The target is a STAS domain-containing protein from Terasakiella, possibly a single domain of it.

Target sequence: MILSCLRQGTNVALCIQGNFTFFENPDLSPLAIEIARGGFDRVIMDLKSCHLIDSTGLGLIMQVNALLEENNLRLEIQNAEGQVARMIHVAGFSGLLSDQSAA

Starting minibinder: MSKLTEELYEKLQEIFVEFLEYILKGDTKKVEKAAKEFLKALDKFKKARDKSDPKTKKKIDRGIKFIEGLFKKYLKEFKRRNKR

Predicted starting complex, target first:
Amino acid sequence: MILSCLRQGTNVALCIQGNFTFFENPDLSPLAIEIARGGFDRVIMDLKSCHLIDSTGLGLIMQVNALLEENNLRLEIQNAEGQVARMIHVAGFSGLLSDQSAA
Amino acid sequence: MSKLTEELYEKLQEIFVEFLEYILKGDTKKVEKAAKEFLKALDKFKKARDKSDPKTKKKIDRGIKFIEGLFKKYLKEFKRRNKR
């Protein structure tokens, strides 16, 4: 798994590439805290290049969002497809999905 | 991580996904069955963790924290909504 953090003005994107699972699982808490305190307007998790997610990945999404909510932010999930989109749906995280610019 | 430990994790994941799918469908009988199987698989995975080296044990503990937390959350919410 490759994690990239890309700033886009007052927005920041967390780009997940590869598998978002137990086996390739970095601790995201320090990064999430830093982002939450960084004065950003939007925090986006971009799953376009994410091919597989499991319960560990779902747990990390929930943990990151909980830290952002302490700072009046909400994690926005974009570009989930296939198995990843299905897992987000069955886990009840569909409320974090945001409209892509094509909406 | 040993091959056996990885297989136990993958089995635990399969059961967890089935559990979530049955919750989404509202199939109370299958949710209860999957929950029992999940707890059995989780126990086996925890035992494999206890036999692992400190680095592997730490990695497994993080995975258990997330999957067990999600399991408890969804099972509690399902039971609350399904009156019998």

All structures and changes in binding described here are computed, and none has been confirmed by measurement.

Round 1 makes M1->R and L20->F in the binder. M1, at the N-terminus, lies against target F22 and F23, and L20 in helix 1 touches target V90. Under these mutations, predicted affinity moves downward. The variant has no reliable placement on the target. A charge beside aromatic rings or extra bulk beside V90 could be responsible.

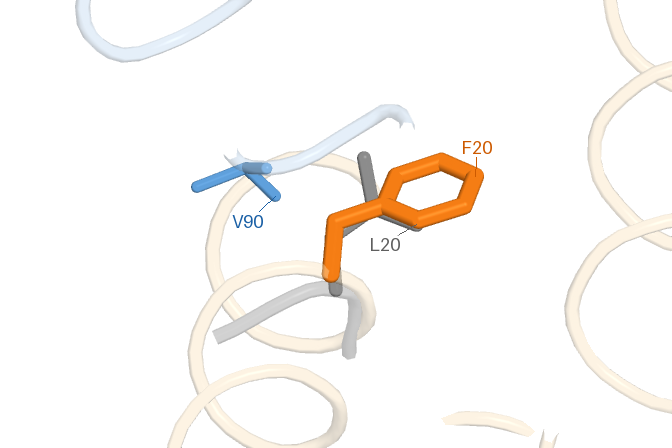
Binder L20->F beside target V90, with the old side chain gray, the new one orange and target residues blue. The close-ups each come from a single predicted structure, whose polar contacts are dashed; only those that persist from model to model count as bonds in the text.

Round 2 tries I67->L in helix 3, where the isoleucine rests on target S55. The predicted effect on binding, judged against the incumbent, is a reduction. The complex cannot be modelled with confidence. Both residues are equally large and similarly hydrophobic, so shape probably matters here.

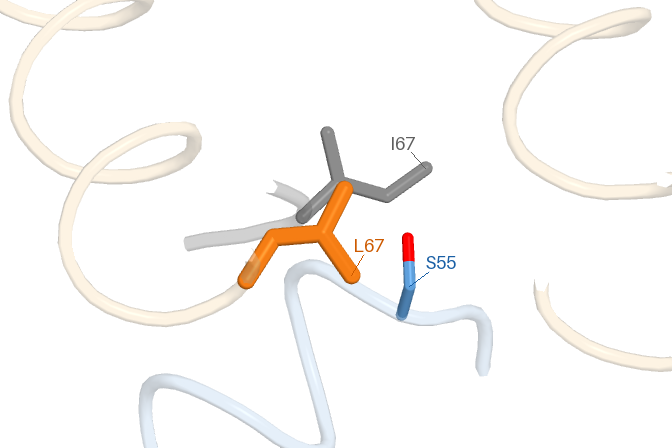
Binder I67->L beside target S55.

Round 3 pairs Y9->L with L20->I in helix 1. Y9 contacts target F22 and F23 and hydrogen-bonds to D54, while L20 touches V90. Predicted affinity shows a steep decline from the incumbent. No dependable binding mode emerges. Leucine lacks tyrosine's ring and hydroxyl, a plausible cost, though the change at 20 may contribute.

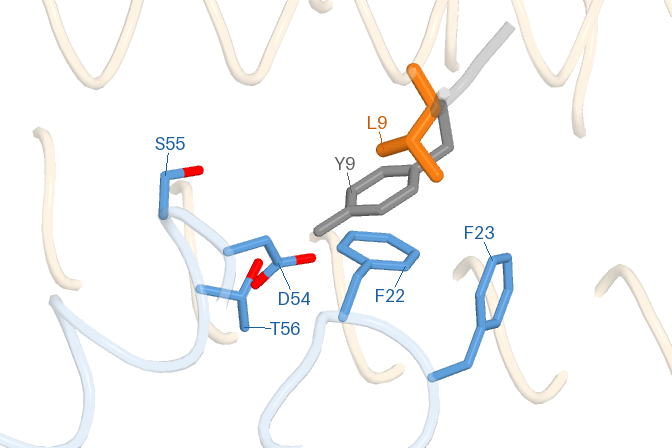
Binder Y9->L with target F22, F23, D54, S55 and T56.

Round 4 makes Y74->K and R84->Q. Y74 in helix 3 leans on target A91 and hydrogen-bonds to its backbone, and the C-terminal R84 has no lasting target contact. Compared with the incumbent, the pair produces tighter predicted binding, and both mutations are carried forward. K74 keeps the hydrogen bond without the packing, and Q84 stays clear of the interface. Binder L20 now reaches A91, I67 reaches T56 and L70 reaches F93, while K59 loses F22 and L70 loses S55. Removing the ring may let the helices settle differently, but neither mutation is tested alone.

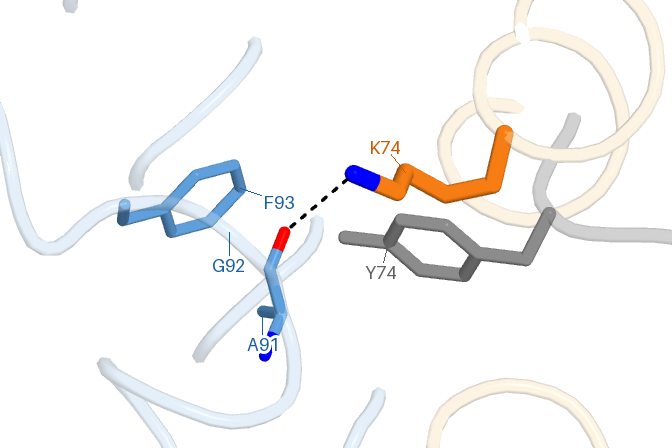
Binder Y74->K with target A91, G92 and F93.

Round 5 combines F45->L and F66->Y. F45 in helix 2 touches target F22, and F66 in helix 3 covers T56, G59, L60 and Q63. Under these mutations, predicted affinity hardly moves, and the incumbent stays. L45 only grazes F22, while Y66 keeps the old contacts and adds N25. The changes may each be minor, or may cancel.

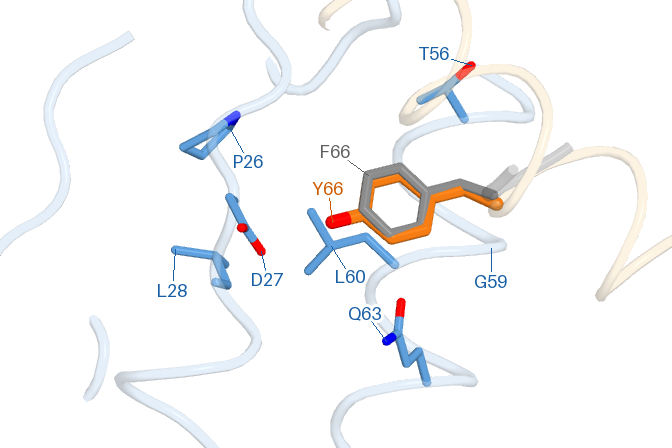
Binder F66->Y with target P26, D27, T56, G59, L60 and Q63.

Round 6 makes L20->A and K59->E. L20 sits on target V90 and A91, and K59 in helix 3 lies against F23 and hydrogen-bonds to its backbone. The predicted effect on binding is a reduction. A20 reaches only V90, and E59 loses the F23 contacts and merely brushes F22. Binder Y9 also loses F23, and I67 loses T56. Thinner packing at both ends of the site is a likely cause.

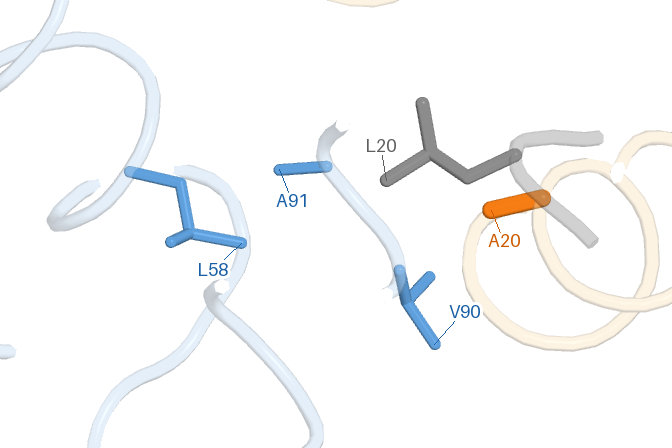
Binder L20->A with target L58, V90 and A91.

Round 7 tries F16->S with L70->R. F16 in helix 1 rests on target S55, and L70 in helix 3 fills a patch formed by L58, G59, M62 and F93. Predicted affinity falls far below the incumbent's. The binder's position becomes uncertain. Arginine would bring charge into a nonpolar patch and serine would leave a gap, so either could be to blame.

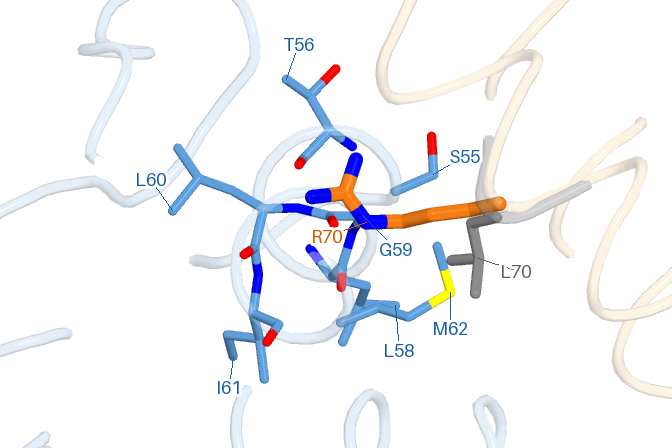
Binder L70->R laid onto the earlier design's pose, with target S55, T56, L58, G59 and M62.

Round 8 makes M1->E and Q13->M. M1 touches target F22 and F23, while Q13 in helix 1 contacts D54 and S55, hydrogen-bonding to the serine and its backbone. Compared with the incumbent, the pair produces much looser predicted binding. The model settles on no trustworthy arrangement. Methionine cannot replace the amide's hydrogen bonds, and glutamate is probably a poor neighbor for the phenylalanines.

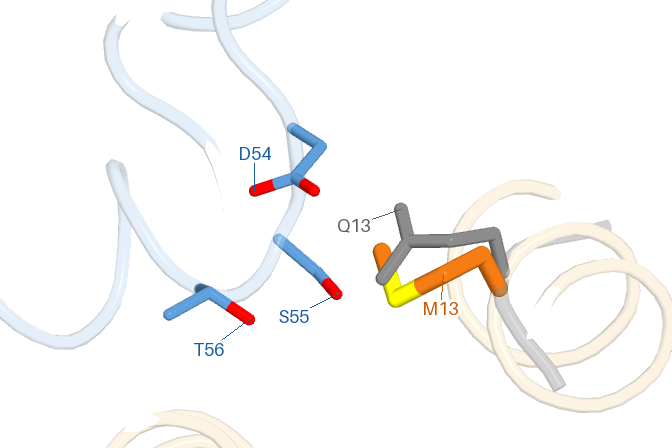
Binder Q13->M laid onto the earlier design's pose, with target D54, S55 and T56.

Round 9 pairs R62->G with F66->N in helix 3. R62 touches target D27, and F66 spans T56, G59, L60 and Q63. Under these mutations, predicted affinity stays about level, and neither is kept. G62 makes no persistent contact, and N66 retains only T56 and G59. Losing so much contact at no net cost suggests that these large side chains contribute little, or that the mutations offset each other.

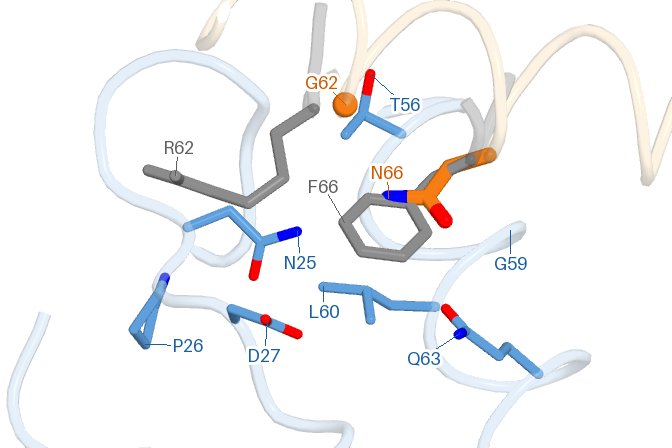
Binder F66->N and R62->G with target N25, D27, T56, G59, L60 and Q63.

Round 10 tests K59->Q alone, replacing the lysine that touches target F23 and bonds to its backbone. The predicted effect on binding is neutral, so the incumbent stands. Q59 only skims F22 and F23. The lysine's hydrogen bond appears dispensable, perhaps because it competes with water at the interface edge.

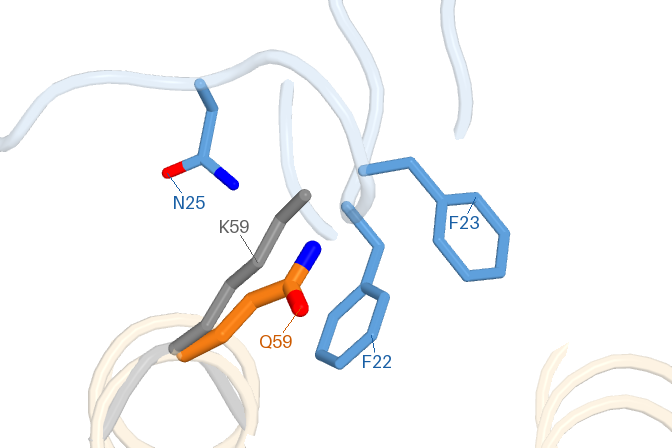
Binder K59->Q with target F22, F23 and N25.

Round 11 tries M1->Y, where the methionine lies against target F22 and F23. Predicted affinity shows no real departure from the incumbent, which is retained. Y1 touches the same rings, so an aromatic side chain seems to serve about as well as methionine.

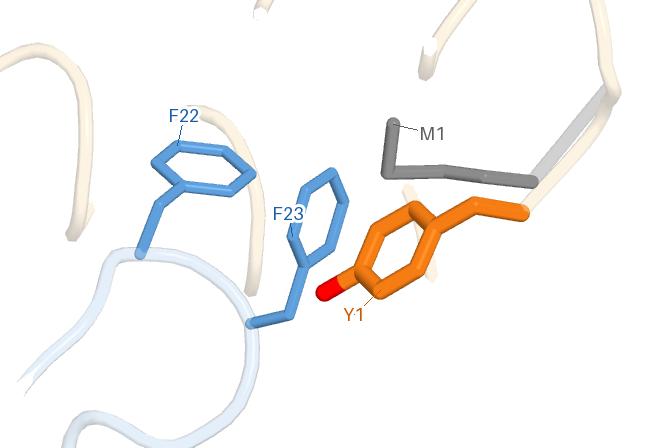
Binder M1->Y with target F22 and F23.

Round 12 makes L70->Y and K73->H in helix 3. L70 contacts target L58, G59, M62 and F93, and K73 lies along M62. Compared with the incumbent, the pair produces looser predicted binding. Both new residues keep those contacts, and Y70 adds a hydrogen bond to the A91 backbone, but binder Y9 loses one to T56. The rings may shift the binder slightly, although the contacts give no clear explanation.

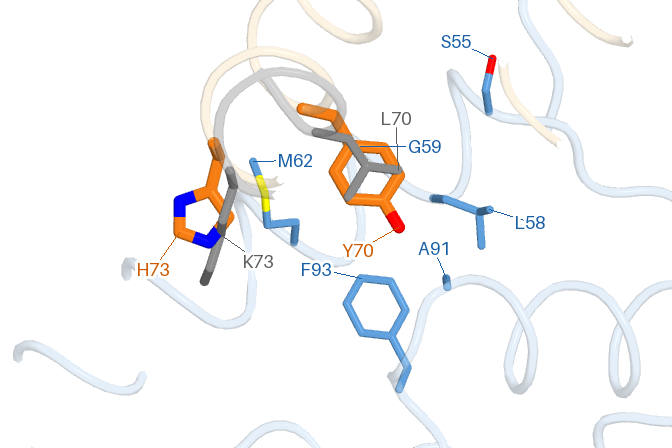
Binder L70->Y and K73->H with target L58, G59, M62, A91 and F93.

Round 13 combines M1->F with K59->Q. M1 touches target F22 and F23, and K59 contacts F23 and its backbone. Under these mutations, predicted affinity is essentially unchanged, and the incumbent remains. F1 sits against both phenylalanines, while Q59 again only brushes them. This fits the idea that position 1 accepts various large, uncharged side chains.

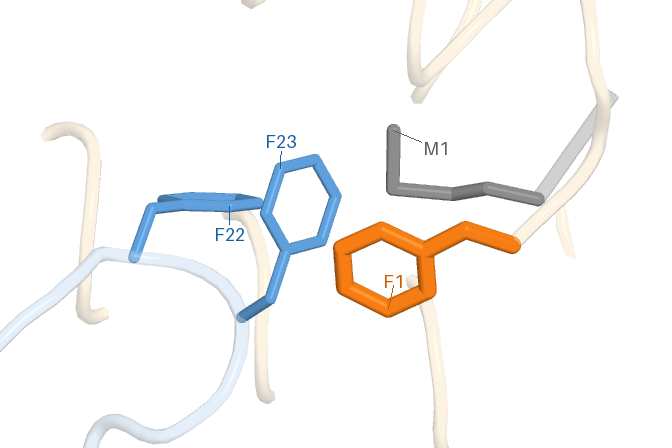
Binder M1->F with target F22 and F23.

Round 14 tries F16->Y, adding a hydroxyl to the ring that rests on target S55. The predicted effect on binding is a reduction. Y16 still touches S55, so the contacts do not explain the drop. The hydroxyl may be partly buried without a partner.

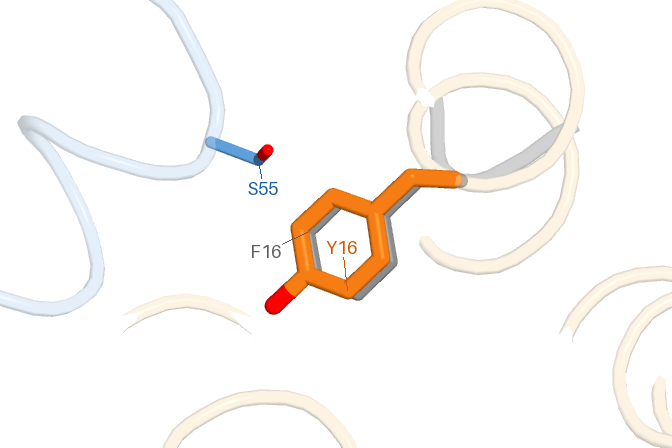
Binder F16->Y beside target S55.

Round 15 makes I60->Y and I67->N in helix 3. I60 touches target F22, and I67 lies on S55 and T56. Predicted affinity shows little departure from the incumbent, and neither mutation is kept. Y60 stays on F22, while N67 touches S55 and hydrogen-bonds to both S55 and T56. These bonds may repay the lost nonpolar packing, which leucine could not do in round 2.

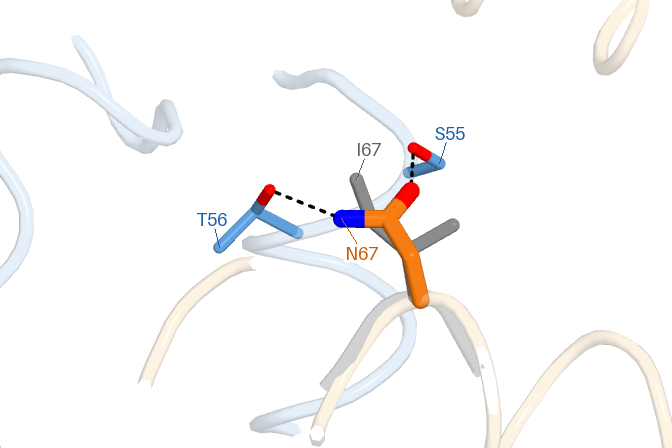
Binder I67->N with target S55 and T56.

Round 16 tests F66->A, replacing the ring that covers target T56, G59, L60 and Q63. Compared with the incumbent, it produces much tighter predicted binding and is carried forward. A66 touches just G59 and L60. The backbone of binder K59 gains a hydrogen bond to N25, while Q13 loses its packing on D54. A methyl group probably lets helix 3 lie closer to the target helix at G59. Tyrosine would not allow this, and the asparagine of round 9 is more polar, less suited to a helix and was paired with R62->G.

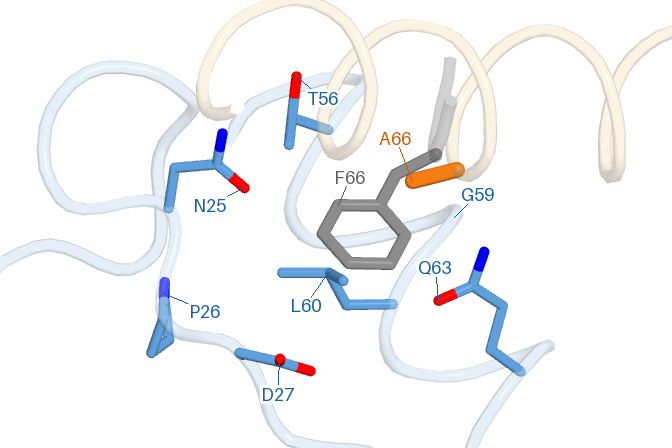
Binder F66->A with target N25, T56, G59, L60 and Q63.

Round 17 pairs G63->N with G69->W in helix 3. G63 is in faint contact with target F22, N25 and T56, and G69 with M62. Under these mutations, predicted affinity moves sharply downward. N63 touches F22 and T56 and bonds to the F22 backbone, W69 lies on M62 and Q63, and binder Q13 regains D54. However, binder K59 loses its packing on F23, and both K59 and R62 lose hydrogen bonds to N25. The added bulk at either position may wedge helix 3 away from that loop.

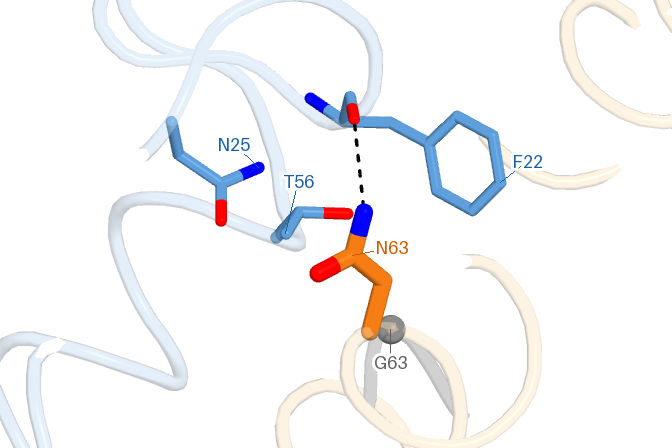
Binder G63->N with target F22, N25 and T56.

Round 18 makes K59->Q and G63->S. K59 touches target F23 and hydrogen-bonds to its backbone and to N25, while G63 just grazes F22, N25 and T56. The predicted effect on binding is an improvement, and both mutations are kept. Q59 contacts F22 and N25 and bonds to the F22 backbone. S63 fits against F22 and T56, hydrogen-bonding to the threonine. Binder E10 reaches F23, and R62 forms a salt bridge with D27 and moves its hydrogen bond from the N25 backbone to the side chain. Serine plausibly fills a small gap without crowding it. K59->Q alone was neutral, but that was before F66->A, so the credit cannot be firmly assigned.

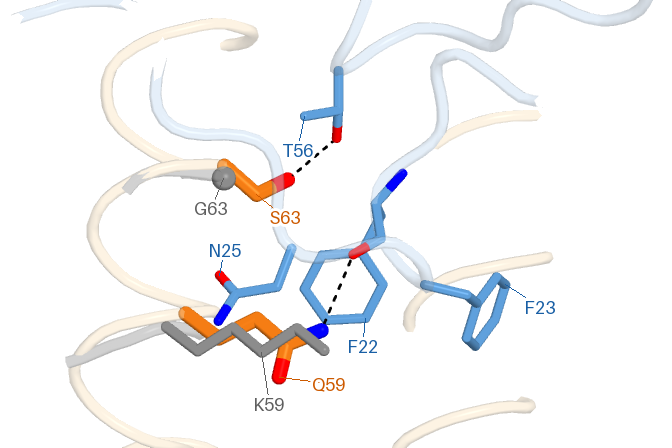
Binder K59->Q and G63->S with target F22, F23, N25 and T56.

The best design overall carries K59->Q, G63->S, F66->A, Y74->K and R84->Q. It has a confidently modelled interface and is predicted to bind far better than the start.

Final minibinder: MSKLTEELYEKLQEIFVEFLEYILKGDTKKVEKAAKEFLKALDKFKKARDKSDPKTKKQIDRSIKAIEGLFKKKLKEFKRRNKQ

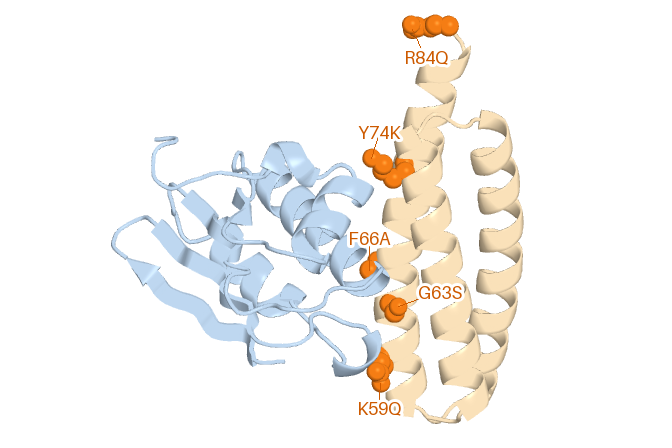
The final complex, with the target pale blue, the binder pale orange and side chains that differ from the start as orange spheres.

Against this target, the predictions favor a helix 3 with small side chains where it crosses target T56, G59 and L60. Alanine at binder position 66 is the best-supported gain, and serine at 63 does well alongside glutamine at 59. Target F22 and F23 are covered by large uncharged residues at binder positions 1, 9, 45 and 60. Binder Y9 and Q13 supply hydrogen bonds to target D54, S55 and T56, with F16 and I67 packed alongside, and R62 pairs with target D27. Leucines at 20 and 70 suit the nonpolar surface of target L58, M62, V90, A91 and F93, and lysine at 74 is enough to bond to the A91 backbone.

The predictions disfavor tyrosine at 16 and leucine at 67, each tested alone. On weaker evidence from paired mutations, they also argue against charge at 1 or 70, a ring at 70, replacing L20, removing the polar groups at 9 and 13, and crowding 63 and 69 with larger side chains.